# Designing a minibinder against high molecular weight rubredoxin

How can a small helical protein cover a surface that is both greasy and charged? This site on bacterial high molecular weight rubredoxin sets methionine, proline and phenylalanine beside arginines, a lysine and an aspartate. A binder must shield the nonpolar groups from water without leaving buried charges unpaired.

Target sequence: MLDLESLFKLNYGMCIVSSKNDGRFNGCIVNTVFQLTPEPPMVAASINRNCLTHEYIASSKVFAVSILSQETPMSFIGRFGFRSGRDIKKFEHVNCKTGQTGAPIILDNTVGFIEAEVTESIDVKTHTLFIAKIVACETLNANKEPMTYAYYRDIKHGKTPKTAATYIKVKPKTETRKGIKNMKKYKCLMCGYIYDPAIGDADNGVEAGTAFEDLPDDWVCPDCGAAKDEFEPVED

Starting binder: QEEPLTEDQRFDVVEEVYDEYFAEFKAEGPDAAANPKTLPKYDVWLWRVLMEVMEENEGLTYSERVAAQKAAIAASQ

The two are predicted to dock like this:
């Protein structure tokens, strides 16, 4: 039996891979971009065959990689990760430029970019692995940290679309709920709000199954703003 | 009088309201917006509130959905 959650220990970035076709641009969120060789510098990207960006790369044989910063807003990620360029013009109002490949390089929320020319492609079930020569690359915003896939999942609580190469189907959280029943509830002494680990605090990014002790030090009562030290455990 | 919005149109509402509130957050609290602990909490909270309204399948118009999302933000604060 495969323990698929172990795959979350692999390290990935968060990028927009983009390309062109017939004067149009498209791009999608891809976390499966990695360097293959240092000399010549080569990169690979795993792209779902049903995505419009796949069609553009297969036709033009070029793509750009825009490496996203940690500060990238969730709406920007949502636009490129959950919406189809078949249904909307993703690049409308997006600050971008073109280099020698003609593929669009996104400048918004980007710490660096790569332009690549495809030399080989390999179909791997639902995805194509595009193998490419890096023909241009540049650091933007050297003072900003890149976003990692782990940061996206763990800090931003981002979801992975089912079309992504890194999508993992996870069992329902019923097993986590068994441990939740042993966790103590905490009562706000200022207003009477009950923090229930079985419910969490979804409005503030706290998932069900989070013990009160594991809440961030700066977490506050969602009803009145009282700090954690204004809470006391509740016994059944 | 309008037909119910498509999912893509409901996403358009989310992006509009998100961008408005995120810009106001940055303008009103530049120190908070630069704080690596505060910024992601605001981003996650705002996105979750708006996506919950987006996923509801009611026959609201575009402007009614903008109002509903702003009301949900106010109710969450």
């Amino acid at each position: 039996m495969l323990d698929l959650e172990s795959l979350f220990k692999l390290n990935y970035g968060m990028c927009i891979v983009s390309s062109k076709n017939d004067g149009r641009f498209n791009g999608c969120i891809v976390n499966t971009v990695f360097q293959l060789t240092p000399e010549p510098p080569m990169v690979a990207a795993s792209i779902n065959r049903n995505c419009l960006t796949h069609e553009y790369i297969a036709s033009s044989k070029v793509f750009a990689v825009s490496i996203l910063s940690q500060e990238t807003p969730m709406s920007f990620i949502g636009r490129f990760g959950f919406r189809s360029g078949r249904d909307i013009k993703k690049f409308e109002h997006v600050n971008c430029k073109t280099g020698q490949t003609g593929a669009p390089i996104i400048l918004d929320n980007t710490v660096g970019f790569i332009e690549a020319e495809v030399t080989e492609s390999i179909d791997v079930k639902t995805h194509t692995l595009f193998i490419a020569k890096i023909v241009a690359c540049e650091t933007l915003n050297a003072n900003k940290e890149p976003m990692t896939y782990a940061y996206y999942r763990d800090i931003k609580h981002g979801k992975t679309p089912k079309t992504a190469a890194t999508y993992i189907k996870v069992k329902p959280k019923t097993e986590t709920r068994k441990g939740i029943k042993n966790m103590k509830k905490y009562k706000c002494l200022m207003c009477g709000y009950i923090y229930d680990p079985a419910i969490g605090d979804a409005d503030n990014g706290v998932e069900a199954g989070t013990a009160f002790e594991d809440l961030p030090d700066d977490w506050v009562c969602p009803d009145c703003g009282a700090a954690k030290d204004e809470f006391e455990p509740v016994e059944d | 009088q309008e037909e119910p919005l498509t999912e893509d149109q409901r996403f358009d509402v989310v992006e509009e309201v998100y961008d408005e509130y995120f810009a106001e957050f940055k303008a009103e609290g530049p120190d908070a917006a630069a704080n690596p602990k505060t910024l992601p909490k605001y981003d996650v909270w705002l996105w979750r509130v708006l996506m919950e309204v987006m996923e509801e399948n009611e026959g609201l118009t575009y402007s009614e959905r903008v109002a509903a999302q702003k009301a949900a933000i106010a109710a969450s604060q």

All structures and outcomes here come from comparing computed models, and none is measured.

At the start, the binder's first helix brings Asp8, Phe11, Asp12 and Glu15 to target Arg83, while its third helix sets Asp43 and Trp47 against target Met74. Each trial mutates the working design, meaning the best binder so far.

## Trial 1: K37T, D43S and W47R

What happens when K37T, D43S and W47R alter the third helix together?

Prediction: Computed binding goes down sharply. Binder Asp43 had bonded to the target's Met74 backbone and Lys156, and Trp47 had covered target Met74, Ser75 and Gly78, while Lys37 had no regular partner. The variant cannot be placed reliably. Positions 43 and 47 are the likelier causes, though neither is isolated.

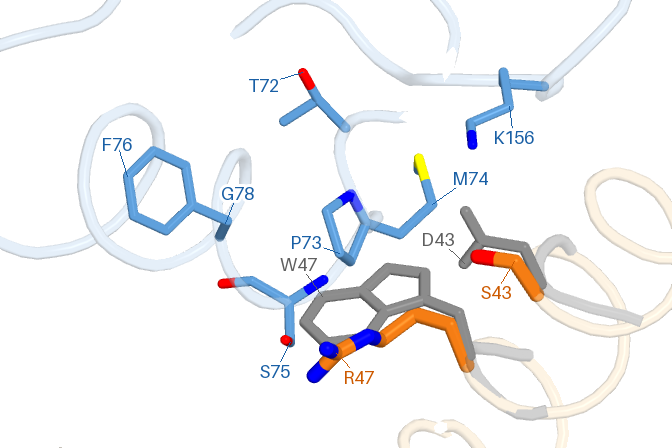
W47R and D43S, overlaid on the earlier pose near target Met74, Ser75 and Lys156, with old side chains gray, new ones orange and target residues blue. Here and below, any dashes link polar atoms that lie close in one sampled model; the text goes by what most predictions agree on, which may be fewer bonds.

## Trial 2: K70R

Does K70R, exchanging positive side chains in the fourth helix, matter?

Prediction: The ranking barely moves. Neither side chain keeps contact with the target, and the starting binder remains the working design.

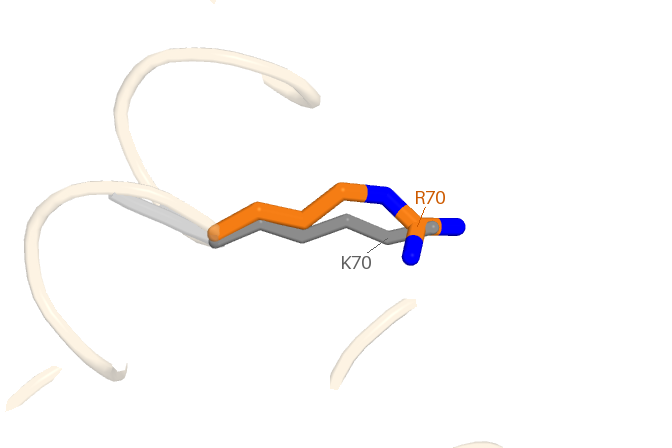
K70R, with the old binder overlaid on the new pose and no target residue nearby.

## Trial 3: P40E

How does P40E, adding an acid to the third helix, fare?

Prediction: It ranks far higher and is carried forward. Proline had rested against target Ile155; glutamate instead hydrogen-bonds to target Tyr151 and forms a salt bridge with Lys156, which plausibly explains the gain. The pose also shifts: binder Phe11 reaches target Phe82, while binder Tyr18 and Phe22 leave target Pro73.

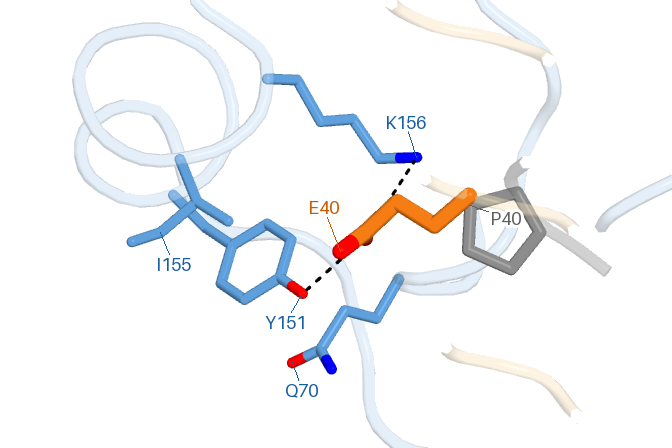
P40E beside target Tyr151, Ile155 and Lys156.

## Trial 4: E40K

What if E40K reverses that charge?

Prediction: Modelled binding is much weaker, so Glu40 stays. Lysine leans on target Ile155 and loses the bonds to Tyr151 and Lys156. Like proline, it offers no carboxylate, which appears to be what this pair favors.

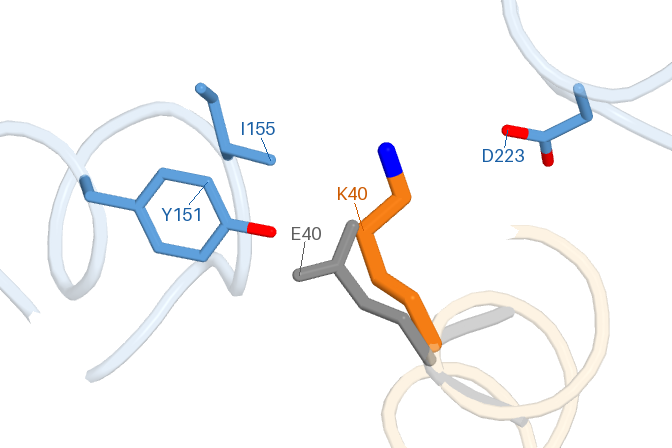
E40K near target Tyr151, Ile155 and Asp223, with the old binder overlaid on the new pose.

## Trial 5: F11L, Y18A and Q77L

Where do F11L, Y18A and the terminal mutation Q77L take the design?

Prediction: It ranks far lower and is set aside. In a shifted pose, binder Leu11 keeps target Arg83 but loses Phe82, and Ala18 only grazes target Ser75, where tyrosine had rested. Binder Leu77 brushes target Lys187. Lost aromatic packing may outweigh a new hydrogen bond from binder Asp19 to target Ser75, but the mutations cannot be separated.

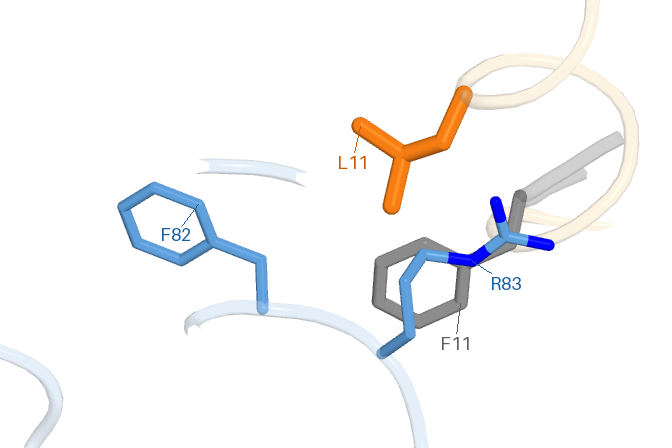
F11L beside target Phe82 and Arg83.

## Trial 6: T6N, T38S and E58P

What comes of T6N and E58P in loops, with T38S in the third helix?

Prediction: Computed binding holds about level, and none is kept. These positions make no lasting target contact before or after.

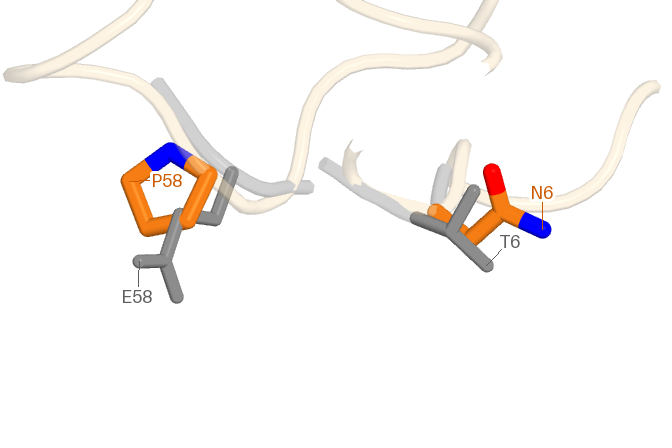
T6N and E58P, with no target residue in range.

## Trial 7: M51R

Does M51R, placing a positive charge farther along the third helix, make a difference?

Prediction: The variant ranks about the same, so Met51 stays. Methionine had no regular partner, and arginine merely skims target Phe82. Binder Phe11 gains contact with target Gly78, to no evident benefit.

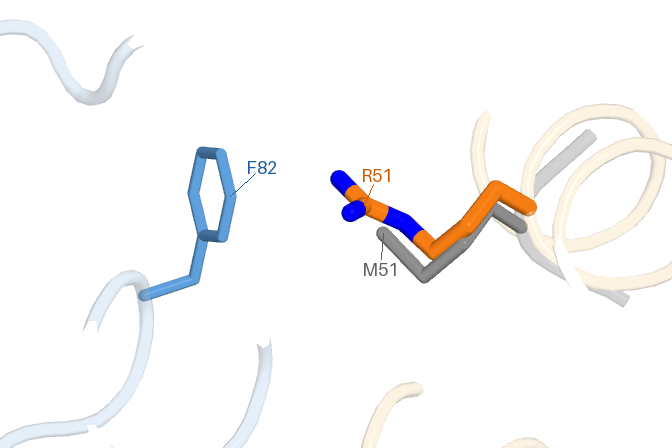
M51R beside target Phe82.

## Trial 8: E40L, W47N and A75Y

How does the interface respond to E40L, W47N and A75Y?

Prediction: Computed binding falls steeply, and the set is dropped. Binder Leu40 touches target Ile155 and Lys156 but cannot make glutamate's polar bonds. Binder Asn47 retains only target Met74 from tryptophan's patch, and position 75 stays out of contact. The shifted pose restores contacts with target Pro73, apparently too little to compensate.

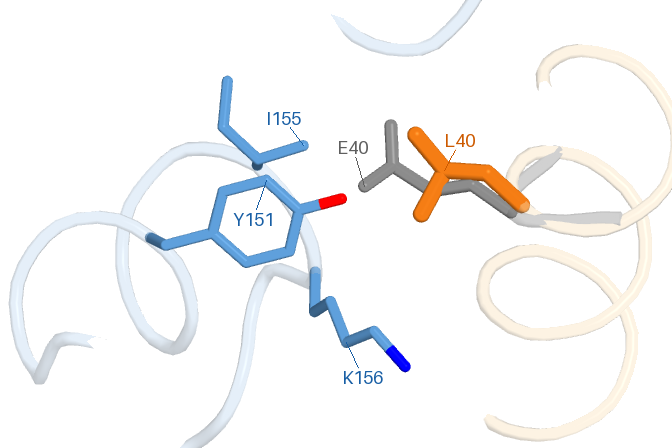
E40L near target Tyr151, Ile155 and Lys156, with the old binder overlaid on the new pose.

## Trial 9: V44L

What does one extra carbon do in V44L?

Prediction: The design ranks far lower, so Val44 stays. Valine lay against target Lys156; leucine also reaches target Met74, and the pose shifts. The contacts alone do not explain the loss, though the longer side chain may push the helix from its preferred seat.

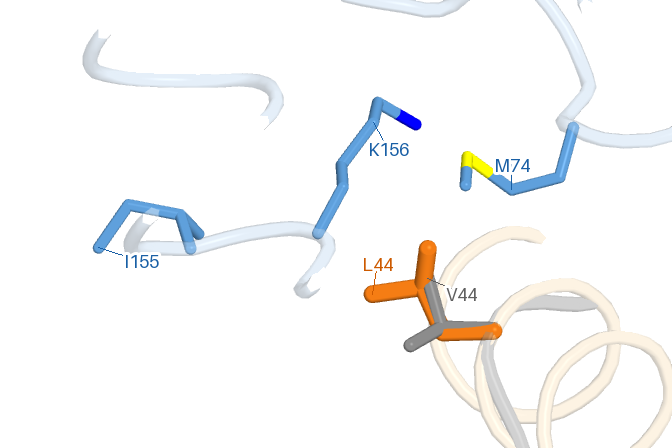
V44L near target Met74, Ile155 and Lys156, with the old binder overlaid on the new pose.

## Trial 10: W47Y

What follows when W47Y trades one aromatic side chain for another?

Prediction: Modelled binding is essentially unchanged, and Trp47 is retained. Tyrosine keeps target Met74 and Ser75 but loses Gly78, while binder Lys37 gains a hydrogen bond to target Tyr151. A smaller ring seems adequate in this setting.

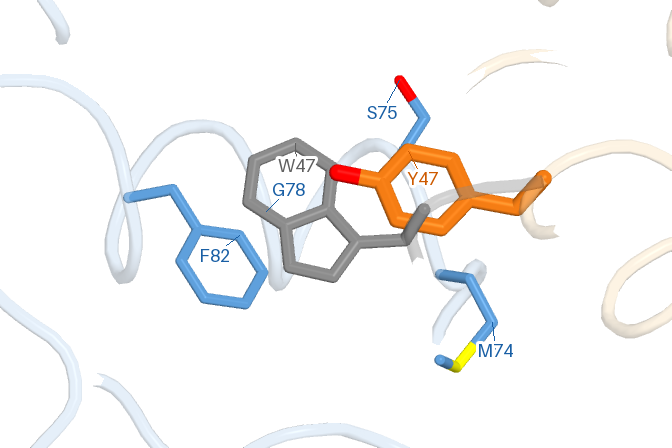
W47Y beside target Met74, Ser75, Gly78 and Phe82.

## Trial 11: D8S

What is the effect of D8S, which removes an acid from the first helix?

Prediction: Computed binding goes up, and Ser8 joins the working design. Aspartate formed a salt bridge with target Arg83 but sat near the negative charge of target Asp87. Serine keeps the backbone hydrogen bond to Arg83, adds one from its side chain and rests against Asp87. Relief of repulsion probably outweighs the lost salt bridge.

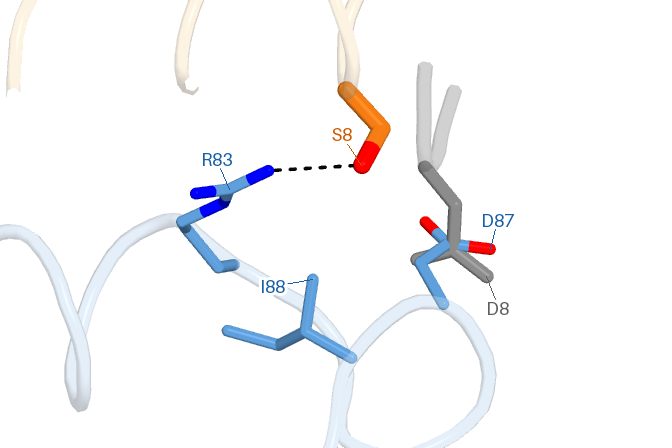
D8S beside target Arg83, Asp87 and Ile88.

## Trial 12: E2N, F22M and E64Q

How do the scattered mutations E2N, F22M and E64Q fare?

Prediction: The variant ranks higher, and all three are carried forward. None has a lasting target contact before or after. The pose shifts and binder Arg48 meets target His157, but the contacts tie the gain to no particular mutation.

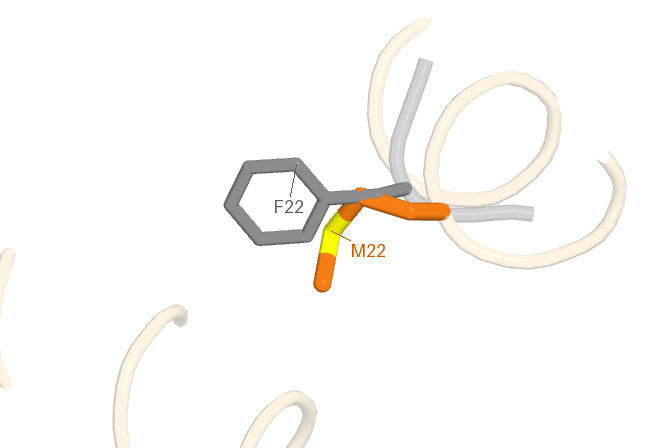
F22M, with no target residue close enough to show.

## Trial 13: D43W

What if D43W replaces a small acid with a large aromatic?

Prediction: Expected binding is far weaker, so Asp43 stays. Aspartate fitted against target Pro73 and Met74 and hydrogen-bonded to the Met74 backbone. With tryptophan, no dependable pose emerges, perhaps because it crowds the spot and cannot accept that bond.

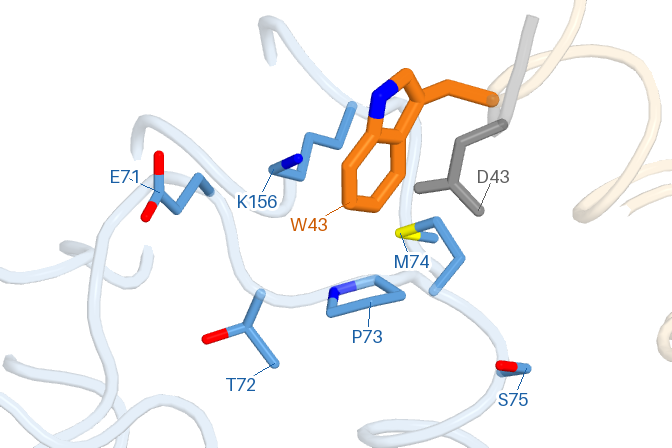
D43W, overlaid on the earlier pose near target Pro73, Met74 and Lys156.

## Trial 14: S8E, Y18H and W47Y

What happens when W47Y returns alongside S8E and Y18H?

Prediction: The combination ranks far lower and is discarded. Binder position 8 loses target Arg83 and Asp87, and position 18 loses target Ser75. In the shifted pose, binder Tyr47 hydrogen-bonds to target Tyr152 and the Lys159 backbone. Since W47Y alone was tolerated earlier, suspicion falls on the other two or on the combination; Glu8 may revive the repulsion from target Asp87.

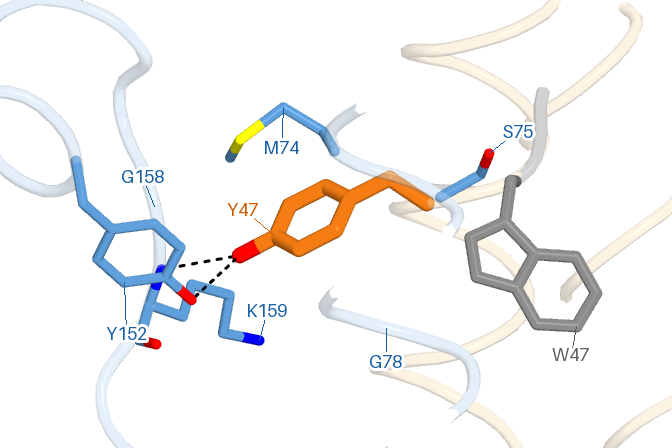
W47Y near target Met74, Tyr152 and Lys159, with the old binder overlaid on the new pose.

## Trial 15: Q69M

Does Q69M, making the fourth helix less polar, change anything?

Prediction: Computed binding stays about where it was, and Gln69 remains. Neither residue engages the target consistently.

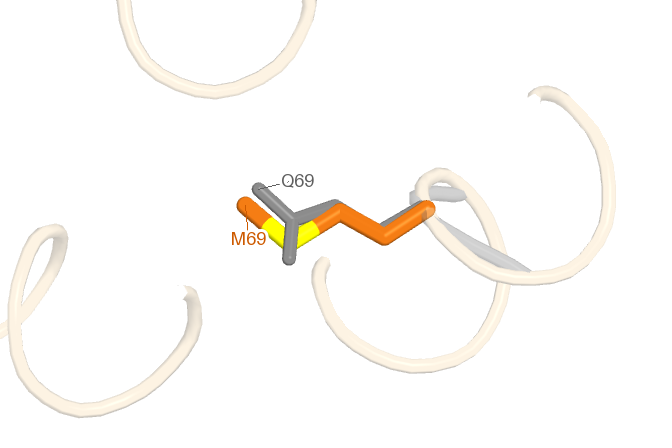
Q69M, with the old binder overlaid on the new pose and no target residue nearby.

## Trial 16: W47T

How does the small, branched side chain of W47T fare?

Prediction: Modelled binding becomes much weaker, and Trp47 stays. Tryptophan spanned target Met74, Ser75 and Gly78, whereas the threonine variant finds no reliable placement. Together with tyrosine's result, this suggests that the patch needs a broad ring.

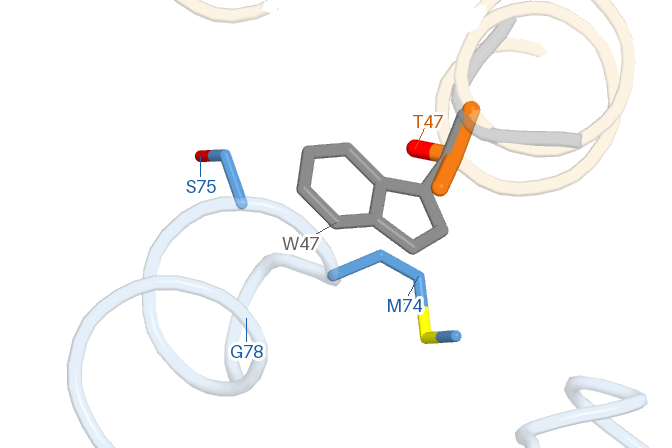
W47T, overlaid on the earlier pose near target Met74, Ser75 and Gly78.

## The design with E2N, D8S, F22M, P40E and E64Q

The best design carries these five mutations and ranks far above the start, with a confidently predicted interface.

Final binder: QNEPLTESQRFDVVEEVYDEYMAEFKAEGPDAAANPKTLEKYDVWLWRVLMEVMEENEGLTYSQRVAAQKAAIAASQ

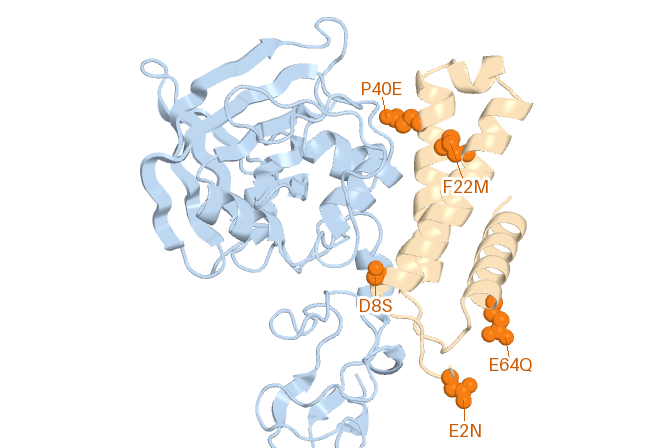
The whole final complex, with the target pale blue, the binder pale orange and side chains that differ from the start as orange spheres.

What, then, does this target want? On the binder's third helix, the predictions favor glutamate at 40 for target Tyr151 and Lys156, aspartate at 43 for the target Met74 backbone, compact valine at 44, and tryptophan or tyrosine at 47 over target Met74 and Ser75.

On the first helix, they favor a small, neutral hydrogen-bonding residue at 8, beside target Asp87. Aromatics at 11 and 18 look worth keeping, although they were changed only in combinations. Binder Asp12 and Glu15 pair with target Arg83, and Glu15 also with Arg79, but neither acid was varied.

The predictions argue against an acid at 8, proline or lysine at 40, extra bulk at 43 or 44, and loss of the ring at 47.